User: The target is the head-to-tail stopper from Bclasvirinae, possibly just one domain of it, and the starting design is a 90-residue minibinder.

Target: MKWTRPEPGEYTAGPYKITRWMSAKGSGTPWFVDGPGVEIGWHATKDDAQAEAEDAALNRLGDDETAVVPIVGDVAEYAGLRCRISAVMATNDGQPLYCLVKPRGKRQCLLRSEFKVVMP

Starting design: SRRELERMFAEFMRKVQAVAAKAGLSERTARRAERVAARFFLYLTNLSNKNNAEILLEYTKDELEEVVGDPEARRELYALMEELFDEVFN

The two are predicted to dock like this:
Amino acid sequence: MKWTRPEPGEYTAGPYKITRWMSAKGSGTPWFVDGPGVEIGWHATKDDAQAEAEDAALNRLGDDETAVVPIVGDVAEYAGLRCRISAVMATNDGQPLYCLVKPRGKRQCLLRSEFKVVMP
Amino acid sequence: SRRELERMFAEFMRKVQAVAAKAGLSERTARRAERVAARFFLYLTNLSNKNNAEILLEYTKDELEEVVGDPEARRELYALMEELFDEVFN
Repeated sequence: MKWTRPEPGEYTAGPYKITRWMSAKGSGTPWFVDGPGVEIGWHATKDDAQAEAEDAALNRLGDDETAVVPIVGDVAEYAGLRCRISAVMATNDGQPLYCLVKPRGKRQCLLRSEFKVVMP
Repeated sequence: SRRELERMFAEFMRKVQAVAAKAGLSERTARRAERVAARFFLYLTNLSNKNNAEILLEYTKDELEEVVGDPEARRELYALMEELFDEVFN
């Protein structure tokens, strides 16, 4: 897995993002990792946060799914569920937030990397 | 600024952790709730459109309902998220 550093204190690799929050340093775990399959978000070191992401990625195998750009009404697969995309929200960094409605009506906002688009 | 975001994040997360502790949430439930809250902060502060931020808030409340079963704890967490929303979009 190849990590890049778009700015100080921020590391990315595919769908995974690691950010340093100096304000959490007093708790001993200033490194926050987010991405598919991540369970423990806060870590003491960058290396631990990277290891969490790499473990999560090993359970998923990467693919080029994110090249598909879905629209409202498209079906996504997330956490084993087929969800309808109800909104696509522009963000300041240009990575849209996707709002999904799960089969029982529960709702969740996700980044593109966190779900798969189901082709008809 | 980044320094102001860090202060806001620390204060928000401290309050979230206090609610979890007060409610006696299990370690696993507390960590899951904290992750949802941290994601809410990061997504909320990356939005400029207030209507989109209201959508995020509603959807995050649904997400928390799946994580935190204690209705008192959920109500307190919802209030913290609403307070943060007002602070960002006031």

What is the site like?

Expert: Binder helices 1 and 2 meet the target's aromatic W21, F32 and W42, and helix 2 also reaches its acidic D34 and E114 and its loop around N92. Helix 3 lies along target K106 to C109. All structures and outcomes here are computed predictions, untested by experiment.

User: Binder Y43, in helix 2, rests against target L97 and L111. Is Y43F favourable for binding?

Expert: Yes, it is predicted to be highly favourable, and this mutant becomes the current lead. F43 keeps both leucine contacts, while binder R31 and R35 gain contacts with target I40 and V38, respectively. The greasy patch probably suits a ring with no hydroxyl to bury.

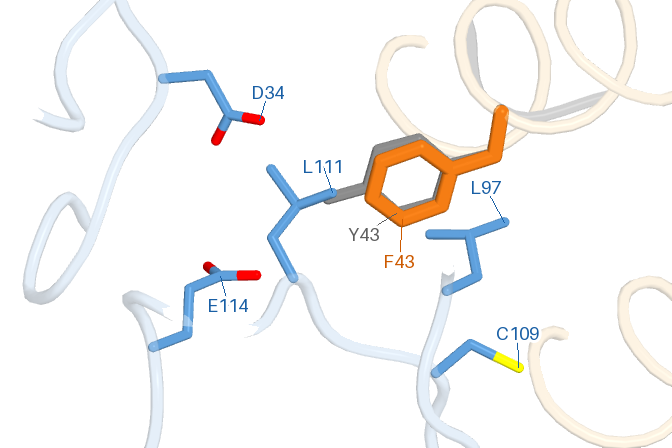
Y43F is shown near target L97 and L111, with the old side chain gray, the new one orange and target residues blue. In every panel, a dashed line is a polar contact in that particular model; the text goes by what most predictions agree on, which may be fewer bonds.

User: Binder F9, in helix 1, touches target W21 and W42. How does affinity compare with F9M?

Expert: Predicted affinity is higher, so F9M joins the current lead. M9 touches both tryptophans, and binder R2 and E6 gain hydrogen bonds to the target backbone. A flexible side chain may let the helix settle better.

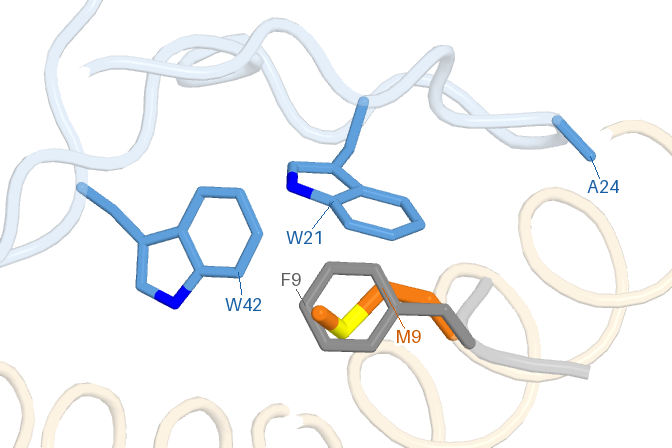
F9M is shown beside target W21 and W42.

User: Binder A38 contacts target F32 and W42. In helix 3, E58 grazes target R107, and E66 pairs with target K102 and touches K106. Does A38I/E58L/E66I weaken binding?

Expert: Yes, modelled binding is far weaker, so the lead stands. I38 and L58 keep their neighbours, but I66 loses the salt bridge, and binder M13, R35 and N46 each lose a contact. Crowding at 38 or the lost charge pair could be responsible; neither is tested alone.

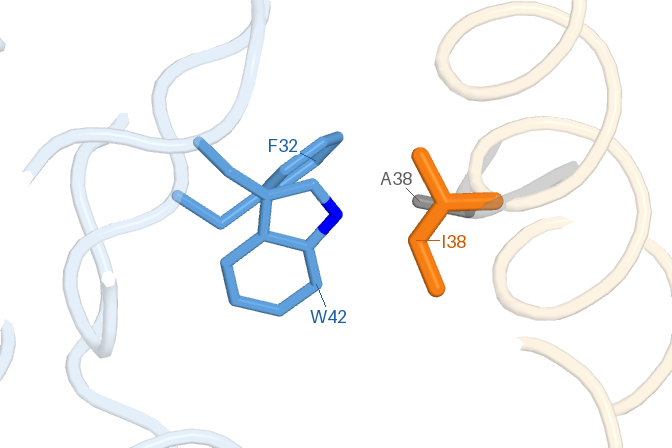
A38I is shown against target F32 and W42.

User: Binder N52, in helix 3, leans on target M89. Which way does N52D push binding?

Expert: Predicted binding stays put, and so does the lead. D52 still meets that methionine. Binder L47 and S48 lose contacts with target T91 and N92, apparently at little cost.

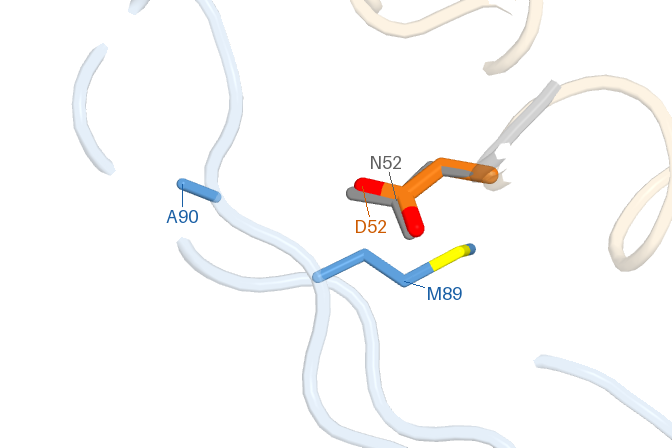
N52D is shown near target M89 and A90.

User: Binder Y59, in helix 3, hydrogen-bonds to target S86 and lies against C99, R107, Q108 and C109. Is Y59F favourable?

Expert: It is predicted to be neutral and is not kept. F59 retains the packing without the hydrogen bond, suggesting the hydroxyl adds little.

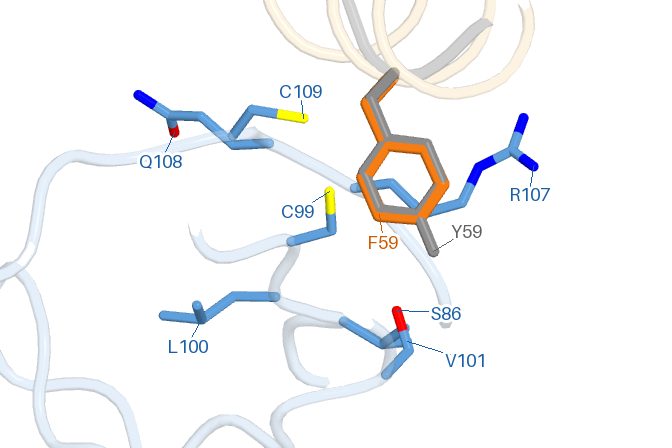
Y59F is shown among target S86, C99 and R107 to C109.

User: Binder E63, in helix 3, touches and hydrogen-bonds to target Q108. How does affinity compare with E63D?

Expert: Computed affinity is roughly unchanged, so E63 stays. The shorter aspartate keeps the contact but loses the hydrogen bond, which seems dispensable.

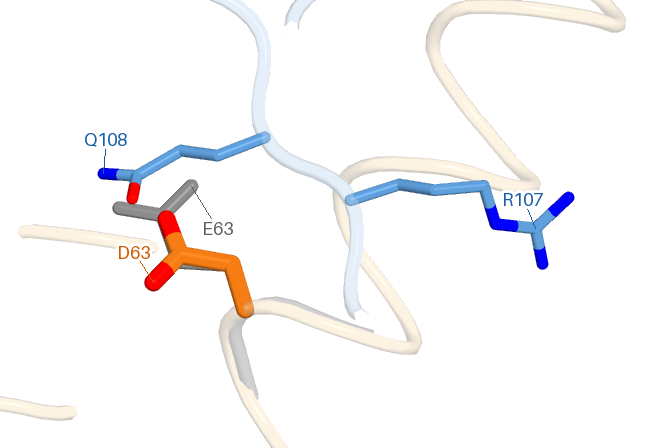
E63D is shown beside target R107 and Q108.

User: Binder E58 only brushes target R107. Does E58Q make a weaker binder?

Expert: No, predicted binding is equivalent, and the lead is unchanged. Q58 is just as peripheral, which probably explains why its charge matters little.

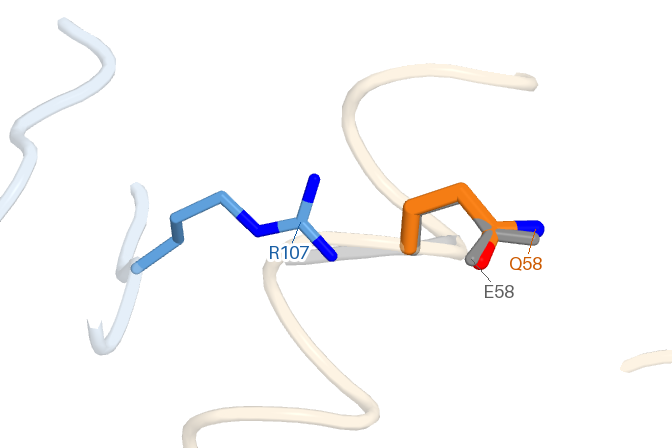
E58Q is shown near target R107.

User: Binder R2, in helix 1, touches target W21 and hydrogen-bonds to R20's backbone. Binder N46, ending helix 2, hydrogen-bonds to target N92 and D93, and the adjoining loop's L47 touches target T91 and L97. Which way does R2M/N46L/L47I push binding?

Expert: Downward, in the prediction, so the mutant is dropped. M2 has no stable contact. L46 keeps its backbone bonds to target N92 but cannot make side-chain ones, I47 touches only target L97, and binder S48 loses its hydrogen bond. The thinner polar network is a plausible cause, though not an isolated one.

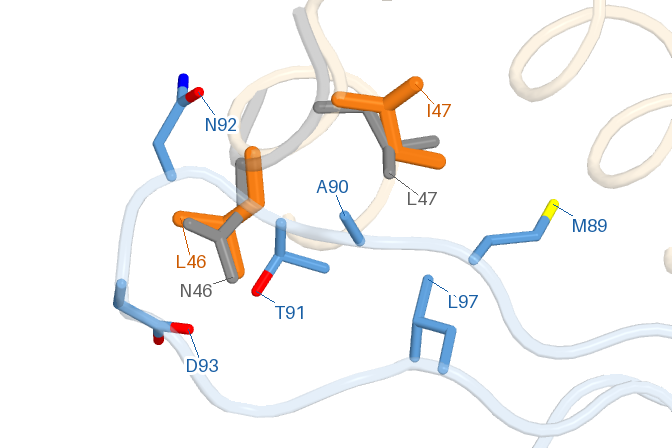
N46L/L47I is shown with target T91, N92, D93 and L97.

User: Binder R2 meets target R20 and W21, nearby L5 grazes that tryptophan, and helix 3's D62 forms a salt bridge and hydrogen bond with target R107. Is R2I/L5V/D62W favourable?

Expert: No, it is predicted to be unfavourable and is set aside. I2 loses steady contact, V5 remains marginal, and W62 lies against target K106 and R107 without either polar bond. Binder E6 and R35 each lose a polar contact too. These losses may outweigh the new packing, but no single mutation can be blamed.

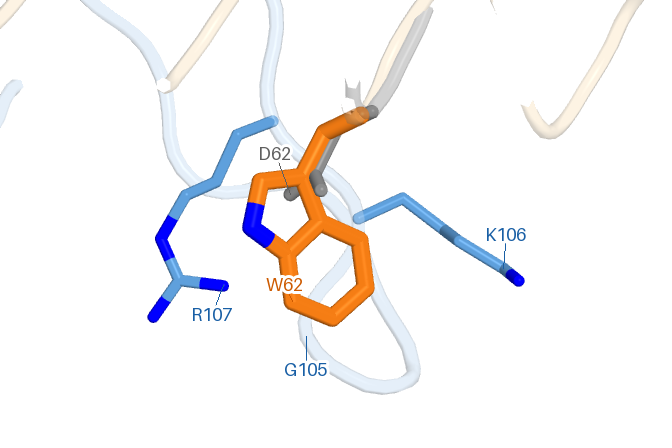
D62W is shown beside target K106 and R107.

User: Binder R39, in helix 2, forms salt bridges with target D34 and E114. How does affinity compare with R39Y?

Expert: Expected affinity is far lower, so R39 stays. Y39 lies against target F32 and W42 instead, and binder R35 also loses its bridge to target D34. Aromatic packing seems a poor substitute for positive charge beside these acids.

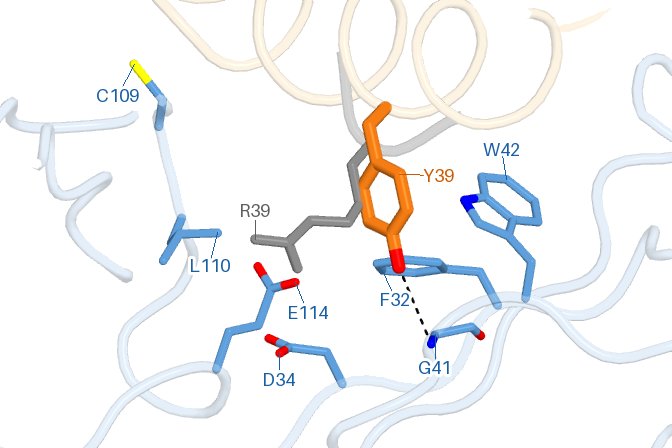
R39Y is shown among target F32, D34, W42 and E114.

User: Binder L42, in helix 2, sits against target W21 and F32. Does L42V weaken binding?

Expert: Yes, predicted binding is weaker, and the lead keeps L42. V42 only skims target W21, although binder F41 now reaches that ring. Valine is probably too short to fill the space.

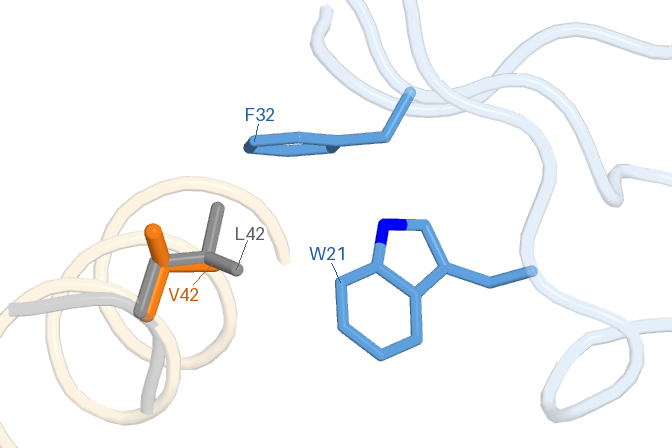
L42V is shown against target W21 and F32.

User: In helix 2, binder E34's backbone hydrogen-bonds to target W42. Binder R35 bridges to target D34 and E114 and contacts F32, V38, E39 and G41. Binder E63 bonds to target Q108. Which way does E34Q/R35H/E63Y push binding?

Expert: Upward, by prediction, making this mutant the current lead. H35 keeps the packing and trades the salt bridges for hydrogen bonds to target D34 and E39's backbone. Q34 hardly meets target W42, whose backbone gains a bond from binder R31. Y63 touches target Q108 without hydrogen bonding. Histidine may fit this loop more neatly, but the credit cannot be assigned to one mutation.

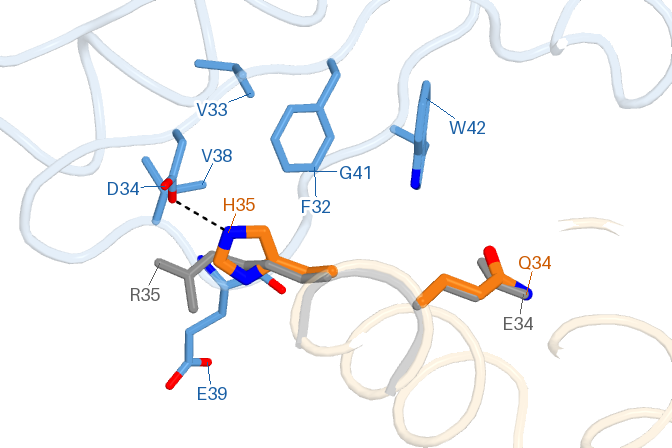
E34Q/R35H is shown with target F32, D34, V38, E39 and W42.

User: Binder M9 rests on target W21 and W42. Is M9L favourable?

Expert: It is neutral in the prediction, so M9 remains. L9 touches both rings, and binder R32 gains a salt bridge to target E39. A medium-sized hydrophobic side chain appears sufficient.

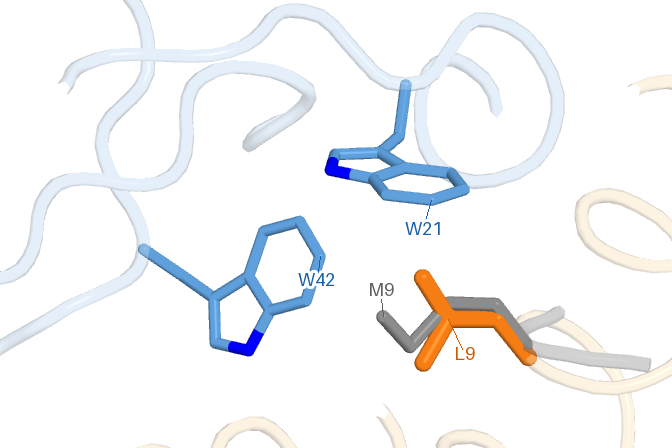
M9L is shown beside target W21 and W42.

User: Against those same tryptophans, how does affinity compare with the reversion M9F?

Expert: Predicted affinity is far lower, and the lead stands. F9 still touches both, so the contacts do not explain the drop. A rigid ring may fit less well than methionine or leucine, consistent with F9M.

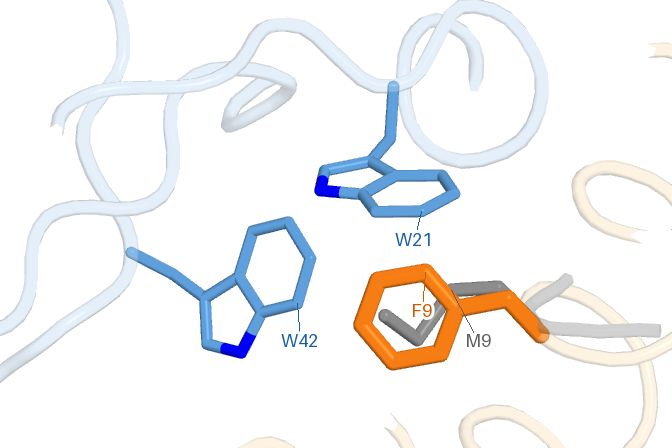
M9F is shown beside target W21 and W42.

User: Binder E6, in helix 1, touches target W21 and hydrogen-bonds to M22 and S23. Does E6D make a weaker binder?

Expert: No, modelled binding is equivalent, and E6 stays. D6 loses the bonds to target S23 but still touches W21 and bonds to M22's backbone, which may be enough.

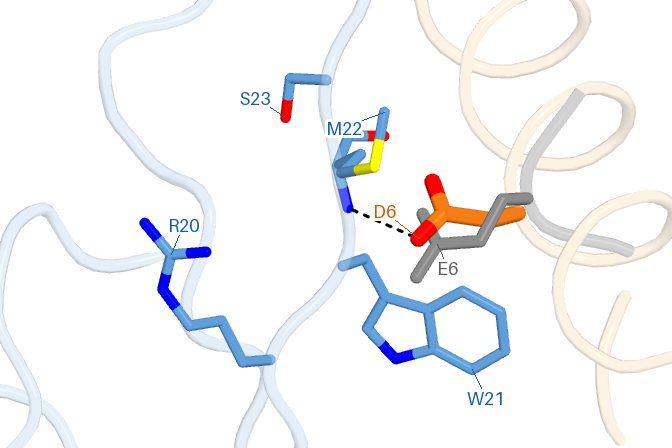
E6D is shown along target W21, M22 and S23.

User: Binder R39 still pairs with target D34 and E114. Which way does R39N push binding?

Expert: Predicted binding falls sharply, so the mutation is dropped. N39 hydrogen-bonds to target W42 but makes neither salt bridge. Together with R39Y, this suggests a need for arginine's charge and reach.

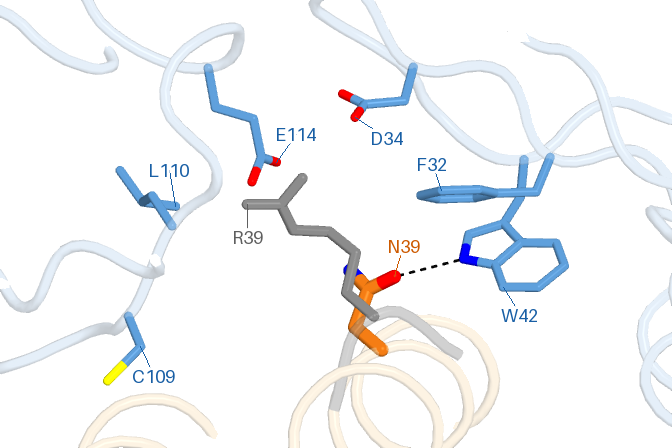
R39N is shown among target D34, W42 and E114.

User: Binder R2 bonds to target R20's backbone and leans on W21. Is R2K favourable?

Expert: It is predicted to neither help nor harm, and is not adopted. K2 merely brushes target P8, and binder A10 loses contact with target S23. Arginine's contacts seem dispensable, though positive charge here might still matter.

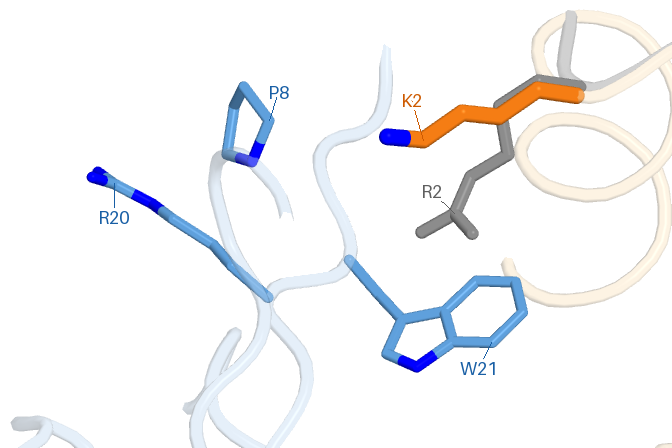
R2K is shown near target P8, R20 and W21.

User: Binder E6 lies along target W21 to S23, hydrogen-bonding to that stretch. How does affinity compare with E6L?

Expert: Computed affinity is lower, so the lead holds. L6 touches target W21 but makes no hydrogen bonds, and binder R2 and L42 lose contacts too. Since aspartate is tolerated, bonding to target M22's backbone probably matters.

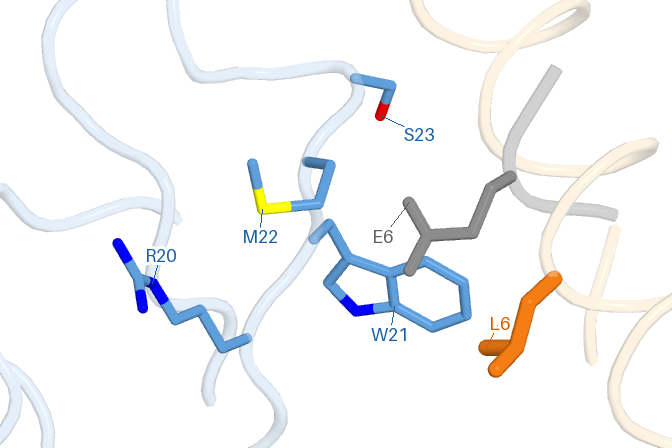
E6L is shown along target R20 to S23.

User: Which design is best overall?

Expert: The one carrying F9M/E34Q/R35H/Y43F/E63Y. It is predicted to bind far better than the start, with a confidently modelled interface.

Final design: SRRELERMMAEFMRKVQAVAAKAGLSERTARRAQHVAARFFLFLTNLSNKNNAEILLEYTKDYLEEVVGDPEARRELYALMEELFDEVFN

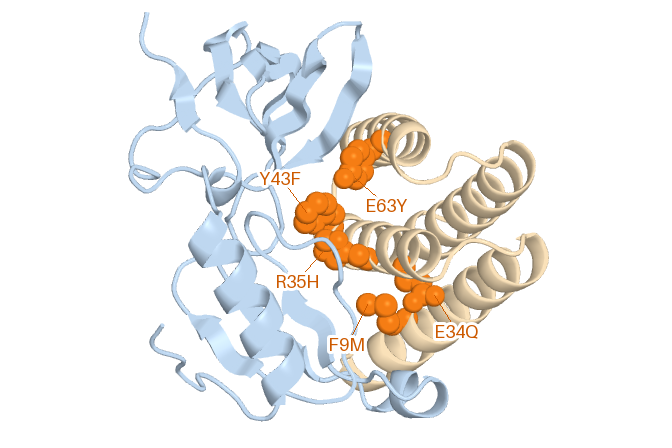
The final complex shows the target in pale blue and the binder in pale orange, with side chains that differ from the start as orange spheres.

User: What does this target want from a binder?

Expert: The predictions favour well-fitted hydrophobic side chains: phenylalanine at binder position 43 against target L97 and L111, methionine or leucine at 9 against target W21 and W42, and leucine at 42 against target W21 and F32. They also favour arginine at 39 for target D34 and E114, and glutamate or aspartate at 6 for target M22's backbone. Support for binder H35, A38, N46, D62 and E66 is less certain, since it comes from combined mutations. Positions 2, 52, 58, 59 and 63 tolerate conservative changes.

The predictions argue against tyrosine at 43, phenylalanine at 9, the shorter valine at 42, leucine at 6 and losing the positive charge at 39.